Engineer: How does a small protein grip a surface that offers an exposed strand edge, a greasy patch and scattered charges all at once? The strand wants backbone partners, the patch wants hydrophobic side chains, and the charges punish a careless match. The target here is Plasmodium vivax Vir protein, putative, from Plasmodium ovale, and the binder is a 76-residue minibinder.
Target sequence: MATPGNVHSDTNKCELPSKKYYNDFDNTTETTKFVSNCNTNEKLLSKYPAIKEYCLKFAANIENLKNKVESNNMEKECTYRKHWMHHNVISTVKGNISINFIMFLYKIWNDILENHKIFNINECKTNVTLVSVDDFLKWKKMRDYMDNYKKLECIFQKKEECEEYCNEACNDD
Starting binder, our first template: MSAFIYEDDIFSDDDDDPNAPERKALRKKLLKLIIESNELSDLLSKVGGAEAEKVYKKMQKLLDEMIDVKEQLDDL

A model of the two together, with the target as the first chain:
Amino acid sequence: MATPGNVHSDTNKCELPSKKYYNDFDNTTETTKFVSNCNTNEKLLSKYPAIKEYCLKFAANIENLKNKVESNNMEKECTYRKHWMHHNVISTVKGNISINFIMFLYKIWNDILENHKIFNINECKTNVTLVSVDDFLKWKKMRDYMDNYKKLECIFQKKEECEEYCNEACNDD
Amino acid sequence: MSAFIYEDDIFSDDDDDPNAPERKALRKKLLKLIIESNELSDLLSKVGGAEAEKVYKKMQKLLDEMIDVKEQLDDL
Repeated sequence: MATPGNVHSDTNKCELPSKKYYNDFDNTTETTKFVSNCNTNEKLLSKYPAIKEYCLKFAANIENLKNKVESNNMEKECTYRKHWMHHNVISTVKGNISINFIMFLYKIWNDILENHKIFNINECKTNVTLVSVDDFLKWKKMRDYMDNYKKLECIFQKKEECEEYCNEACNDD
Repeated sequence: MSAFIYEDDIFSDDDDDPNAPERKALRKKLLKLIIESNELSDLLSKVGGAEAEKVYKKMQKLLDEMIDVKEQLDDL
């Protein structure tokens, strides 16, 4: 079933489940209403314009959790948003990582959930774990694989339910 | 699932810095704030209504304090 922006609807029967989450987050468009949230620490964000634009998209993706509250997937919805956020901050600041970007974005997370009274969702706790960047990247890769492995198995065995155009897309590697 | 913060941003081995005692004290304060933040996050999962709003306010104040401590550490 096609939606706006899904040209050709060669959707993604090949698309790995984790990639679908990250692509949906990257494609979020209703971001401008969060300017006031992201401007609460203009000093921190003024040095990195890409982080400021990213803050708006992040806030919109957190607000969209209100549409997921009754799904069976809240743990995934929150985990993928966290992994998406951390990966993009790491990529954007290129070795000048400051935990202040992370802490600021989690302040925004908390503000948005409180505003919508969906605060207190056990699956979306923001407990802080102290890790290296390398360990985070390993955890993200492991989680992505855990959700992807059945699709990968299907692709390797070339089963009919994986469809031929899925095989063509995967061969571009 | 956890929020992550990066240990390489917090810790260094520059012990011949004349600011080493203050740096160590700020790191200790930051770690204590991280522990307190985790306690509030756990409490938030157990409370509702007006109590949850009080915990949320404490969490946001704690995050502001962590940001301030990290800025002081960066300025040394």

Analyst: In the modelled complex, the binder's N-terminal strand pairs with the target's strand around Asn127 to Val131, and its Phe4 and Tyr6 sit near the target's His86 and Phe136. Helix 1 lies by the target's Asn127 and Lys125, and helix 2 by its Lys107, Asn110 and Asp111. The structures are predicted, and every effect on binding is a computational call that rests on how a structure prediction model scored the interface. Whether any of these designs really binds is unknown.

Engineer: Start on helix 1, with p.Asn38Val. What does swapping an amide for a hydrocarbon do?

Analyst: This mutant is predicted to bind far worse, so the template stays. Asn38 touches the target's Asn127 and Val128, and its side chain hydrogen-bonds to the backbone of Val128. Val38 keeps only slight contact there. Valine can't make that hydrogen bond, which probably matters, even though the binder's neighbouring Ser37 picks up a similar one.

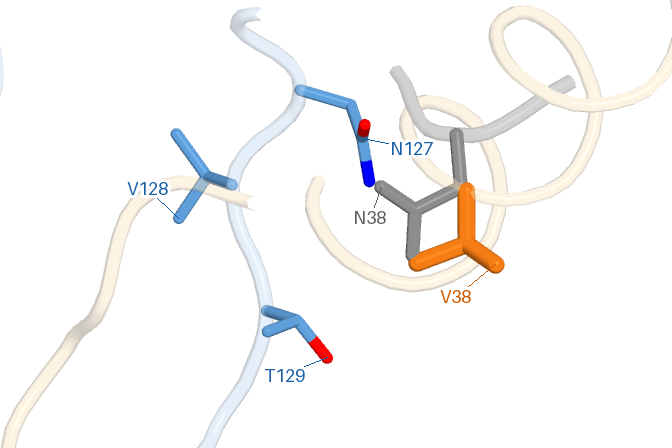
Close-up of p.Asn38Val, with the target's Asn127, Val128 and Thr129. In every panel, a dashed line is a polar contact in that particular model; the description keeps to bonds found in a majority of the models.

Engineer: On helix 2, what about p.Ile67Thr?

Analyst: Again the prediction is far worse binding, and the template is unchanged. Ile67 packs against the target's Asn100, Met103 and Phe104, while Thr67 reaches only Asn100. Threonine is smaller and more polar, so it likely fills this greasy spot poorly.

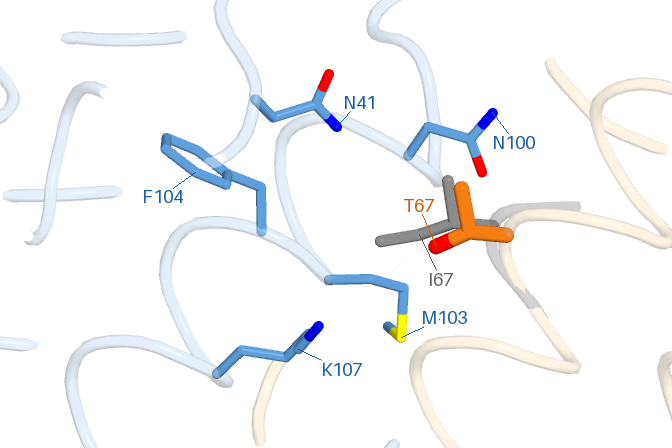
Close-up of p.Ile67Thr, with the target's Asn41, Asn100, Met103, Phe104 and Lys107.

Engineer: Now three together: p.Ile5Phe/p.Phe11Ile/p.Lys70Glu, in the strand, the loop after it and helix 2.

Analyst: Far worse, by prediction; none of the three is kept. Ile5 pairs through its backbone with the target's Thr129 and Val131 and packs on Ile99, Val128 and Leu130. Phe5 loses all of that and touches Ile102 instead. Position 11 has little contact either way, and Glu70 stays beside the target's Ile99 and Asn100. The lost strand pairing is the likeliest reason, but the mutations aren't separated.

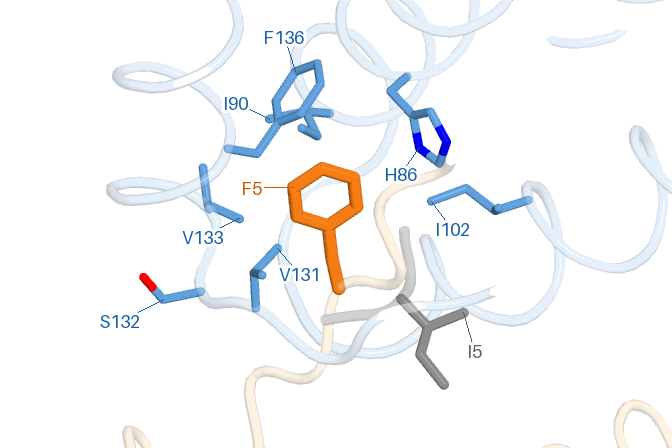
Close-up of p.Ile5Phe, with target residues including His86, Ile102, Val131 and Phe136.

Engineer: And p.Tyr6Val/p.Asn38Tyr/p.Glu53Lys, which touches the strand and both helices?

Analyst: This mutant is also predicted to bind far worse, and the template holds. Tyr6 hydrogen-bonds to the target's His86 and packs among Ile90, Ile102, Val133 and Phe136; Val6 meets only Ile99 and Leu130. Tyr38 loses the hydrogen bond to Val128's backbone. Lys53 should suit the target's Glu114 better than Glu53 does, yet any gain there doesn't rescue the set. Losing the aromatic ring at position 6 may contribute.

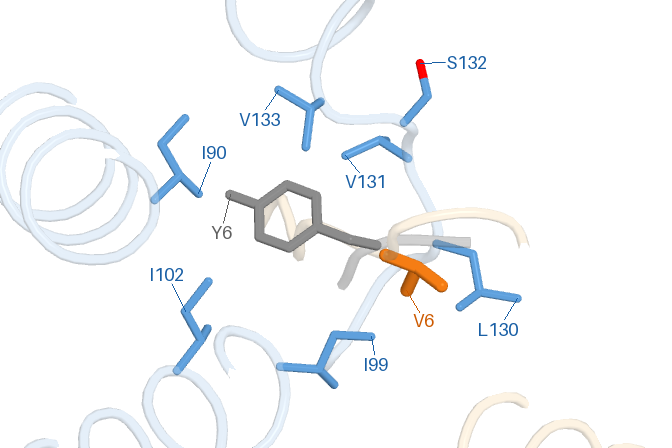
Close-up of p.Tyr6Val, with target residues including Ile90, Ile102, Leu130 and Val133.

Engineer: Take p.Tyr56Ile alone, on helix 2.

Analyst: It is predicted to bind far worse, so Tyr56 remains. The tyrosine packs on the target's Asn110, Asp111, Glu114 and Phe119 and hydrogen-bonds to Asp111. Ile56 still touches three of them but loses Asp111 altogether. An aliphatic side chain has nothing polar to offer that acid, a plausible cause.

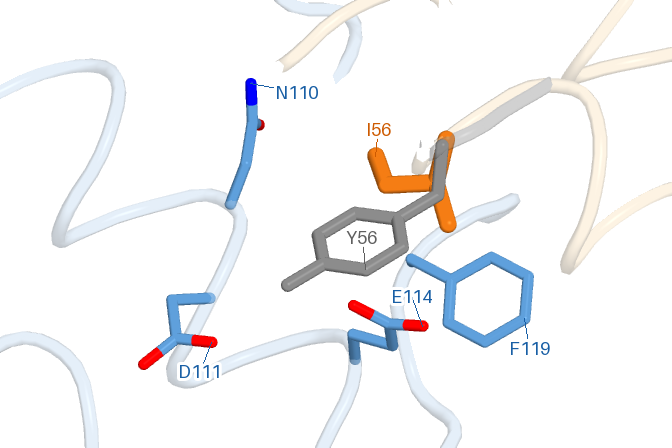
Close-up of p.Tyr56Ile, with the target's Asn110, Asp111, Glu114 and Phe119.

Engineer: What if three neighbours in the strand change at once: p.Phe4Arg/p.Ile5Ser/p.Tyr6His?

Analyst: Worse binding is predicted, and the template stands. The binder shifts its position, and none of the three new residues keeps a steady target contact. Phe4's packing on Val131, Phe136 and Trp139 goes, as does the strand pairing at position 5. Trading three largely hydrophobic side chains for polar ones probably weakens the hold on this greasy patch, though no single mutation can be blamed.

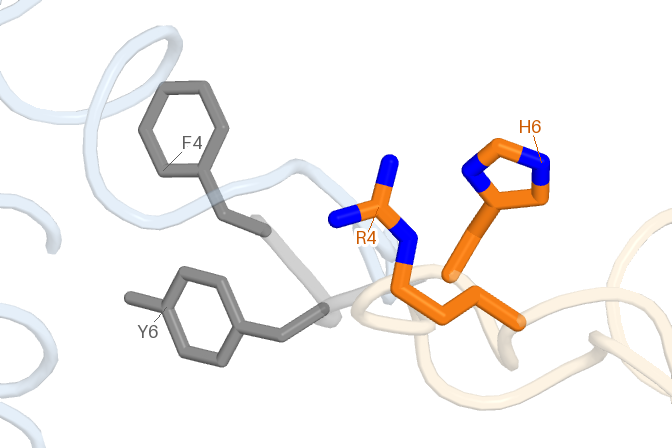
Close-up of p.Phe4Arg and p.Tyr6His, with the old binder laid onto the new pose and no target residue close enough to be drawn.

Engineer: Same end of the binder, different choices: p.Met1Gln/p.Ile5Leu/p.Glu7Arg.

Analyst: This one is predicted to bind better, and all three mutations carry forward into a new template. Gln1 keeps the backbone hydrogen bond to the target's Lys82. Leu5 keeps the strand pairing and adds contacts with Ile102 and Met103, while Arg7 keeps its backbone pairing with Val131. Leucine's added hydrophobic contact may help, but the three arrive together and none earns the credit alone.

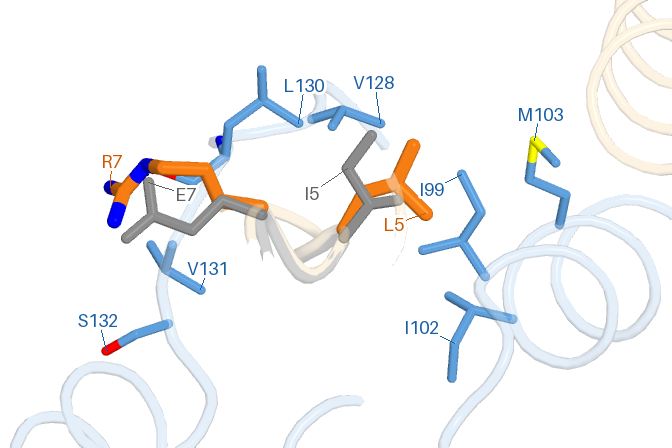
Close-up of p.Ile5Leu and p.Glu7Arg, with target residues including Ile102, Met103, Val128 and Val131.

Engineer: From that template, p.Gln1Lys/p.Ile34Leu/p.Asn38Gly?

Analyst: Far worse, according to the prediction, so Gln1, Ile34 and Asn38 all stay. Lys1 loses its hold near the target's Lys82, where like charges would repel. Leu34 adds Leu130 to its contact with Val128. Gly38 has no side chain to hydrogen-bond to Val128's backbone, and that loss probably counts, since p.Asn38Val also fares far worse on its own.

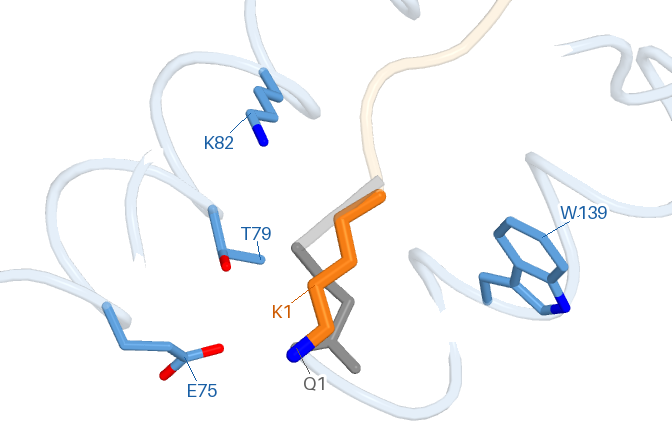
Close-up of p.Gln1Lys, with the target's Glu75, Thr79, Lys82 and Trp139.

Engineer: Then p.Ala3Gly, a single methyl removed from the strand.

Analyst: The mutant is predicted to bind better, and Gly3 joins the template. Ala3 packs on the target's Tyr106, Thr126 and Val128; Gly3 gives that up but keeps both backbone pairings, with Asn127 and Thr129. Meanwhile the binder's Gln1 gains packing and a hydrogen bond at the target's Trp139. Perhaps the smaller residue lets its neighbours settle better, though some helix 1 contacts are lost.

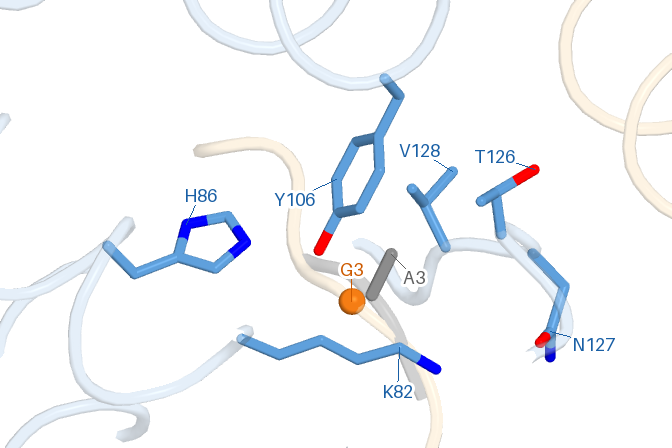
Close-up of p.Ala3Gly, with target residues including Tyr106, Thr126, Asn127 and Val128.

Engineer: Next, p.Tyr6Phe/p.Leu44Tyr/p.Tyr56Ile, spread over the strand and both helices.

Analyst: It is predicted to bind worse, and the template doesn't move. Phe6 keeps most of Tyr6's packing but not the hydrogen bond to the target's His86. Tyr44 gains contacts around Leu113 and Ile118. Ile56 again loses Asp111, a likely share of the cost given how p.Tyr56Ile does alone; the other two can't be judged separately.

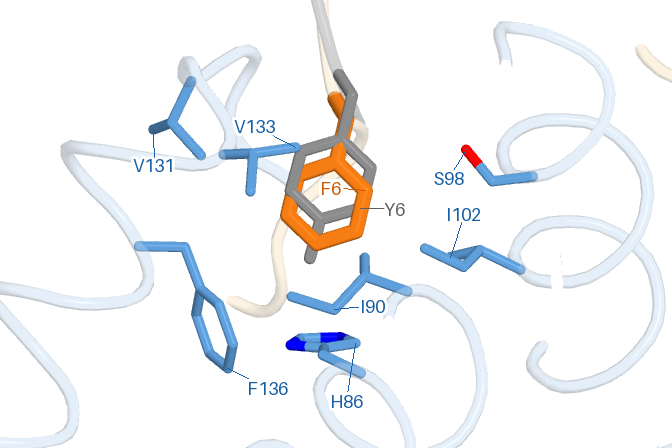
Close-up of p.Tyr6Phe, with target residues including His86, Ile102, Val131 and Phe136.

Engineer: Does a much larger ring suit position 5, as in p.Leu5Trp?

Analyst: Worse binding is the prediction, so Leu5 stays. Trp5 keeps the strand pairing and every side-chain contact of Leu5, and adds the target's Tyr106 and Leu130. But Gln1 loses Thr79 and Trp139. The indole may simply be too bulky here, disturbing the neighbouring strand end.

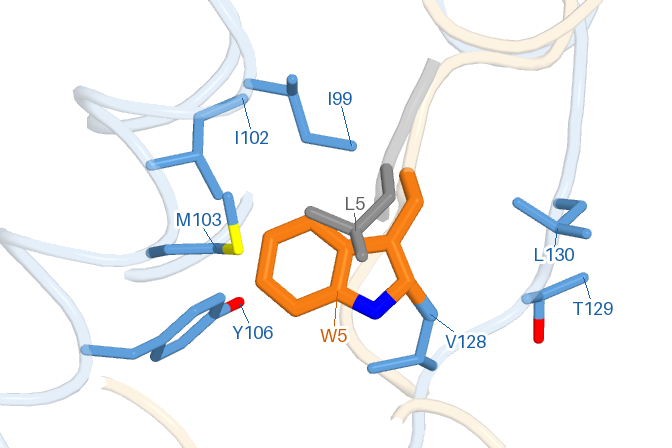
Close-up of p.Leu5Trp, with target residues including Ile102, Met103, Tyr106 and Leu130.

Engineer: And p.Gln1Asp/p.Ser2Met/p.Asp9Leu, at the chain start and in the loop after the strand?

Analyst: Predicted to bind worse, this mutant leaves the template as it is. Asp1 loses the target's Thr79 and Trp139, Met2 loses a hydrogen bond to Thr129, and Leu9 loses one to Ile99's backbone while touching Gly95 and Asn96. Fewer polar partners is a reasonable explanation, shared among the three.

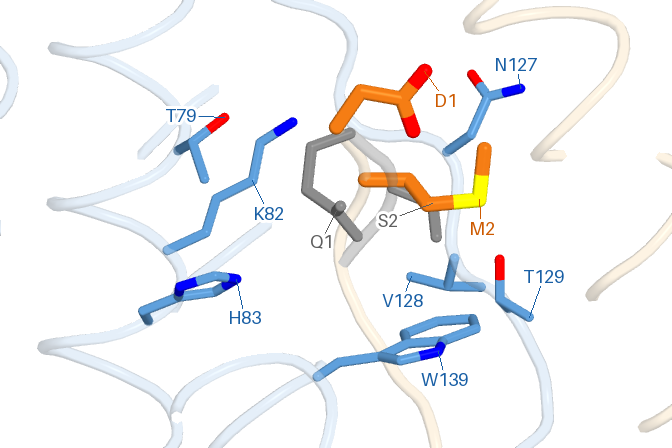
Close-up of p.Gln1Asp and p.Ser2Met, with target residues including Thr79, Lys82, Thr129 and Trp139.

Engineer: On helix 2, p.Lys70Arg keeps the charge. Outcome?

Analyst: Far worse binding is predicted, and Lys70 remains. Yet Arg70 keeps the target's Ile99 and Asn100, adds Met103 and gains a hydrogen bond to Asn100. Gln1 does lose Trp139, far from the change, but the contacts don't really explain so large a drop.

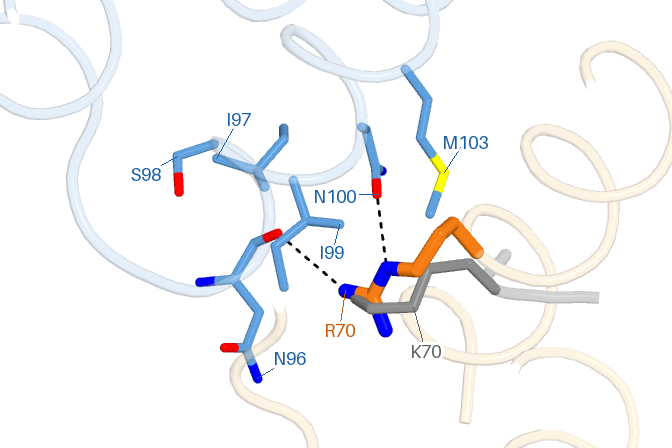
Close-up of p.Lys70Arg, with target residues including Ile99, Asn100 and Met103.

Engineer: Consider p.Phe4His/p.Met66Glu/p.Lys70Ile.

Analyst: The model expects far worse binding, so all three are dropped. His4 keeps its backbone hydrogen bond to the target's His86 but no longer packs on it. Glu66 now sets a charge against Met103, and Ile70 touches the same residues as Lys70. Polar or charged groups in place of two hydrophobic ones may be the problem, though the mutations aren't isolated.

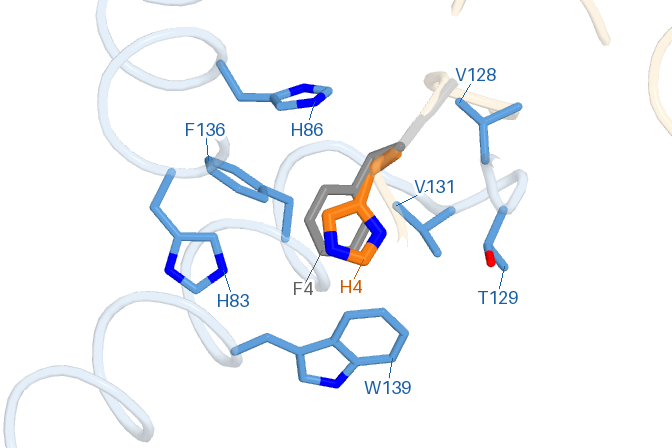
Close-up of p.Phe4His, with target residues including His86, Val131, Phe136 and Trp139.

Engineer: Position 5 once more: p.Leu5Gln.

Analyst: This mutant is predicted to bind far worse, and the template keeps Leu5. The backbone pairing with the target's Thr129 and Val131 disappears, along with packing on Ile99, Ile102, Met103 and Val128; Gln5 touches only Leu130. A polar amide is likely a poor match for so hydrophobic a spot.

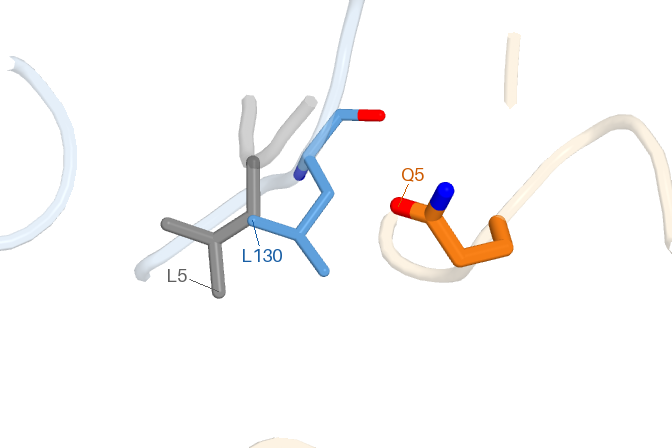
Close-up of p.Leu5Gln, with the old binder laid onto the new pose and the target's Leu130.

Engineer: And p.Arg7Lys/p.Tyr56Arg/p.Lys70Val?

Analyst: Far worse again, by prediction, and the template is unchanged. Arg56 keeps only the target's Phe119, losing Asn110, Asp111 and Glu114, despite a charge that should suit the two acids. Lys7 loses a hydrogen bond to Leu130's backbone, and Val70 adds Met103. Losing the tyrosine is a plausible main cause, but it isn't tested alone here.

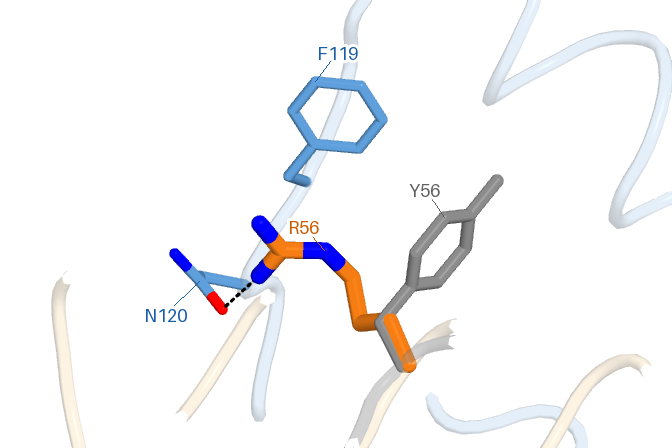
Close-up of p.Tyr56Arg, with the old binder laid onto the new pose and the target's Phe119 and Asn120.

Engineer: Which design leads overall, and what does this target want from a binder?

Analyst: The best is the template carrying p.Met1Gln/p.Ala3Gly/p.Ile5Leu/p.Glu7Arg, predicted to bind better than the start.
Best design: QSGFLYRDDIFSDDDDDPNAPERKALRKKLLKLIIESNELSDLLSKVGGAEAEKVYKKMQKLLDEMIDVKEQLDDL

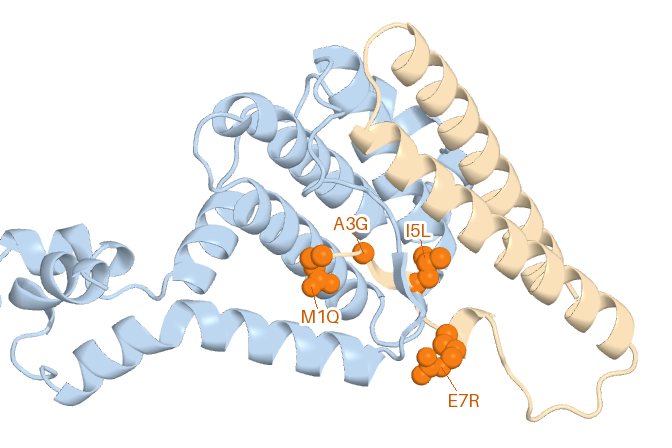
The whole final complex, with the target pale blue, the binder pale orange and the side chains that differ from the start as orange spheres.

Analyst: The predictions favor a strand that keeps its backbone pairing with the target's Asn127, Thr129 and Val131. Within it, position 3 prefers glycine to alanine. Position 5 suits a mid-sized aliphatic: Trp and Gln each lose alone, while leucine's edge over isoleucine is untested by itself. Aromatics at 4 and 6 look important beside His86 and Phe136, though their replacements come only in groups.

On the helices, the clearest needs are Asn38 for Val128's backbone, Tyr56 for Asp111 and its neighbours, and a hydrophobic Ile67 by Met103 and Phe104. Lys70 is best left alone, for reasons the contacts don't show. Gln1 and Arg7 arrive in a winning set, so their own worth is unsettled. The pairings of Asp42 with Lys125 and Asp64 with Lys107 are sensible to keep, but untested.

Avoid polar side chains in the greasy patch, avoid bulk at position 5, and don't count contacts as proof: Trp5 and Arg70 both gain some locally and are still predicted to bind worse.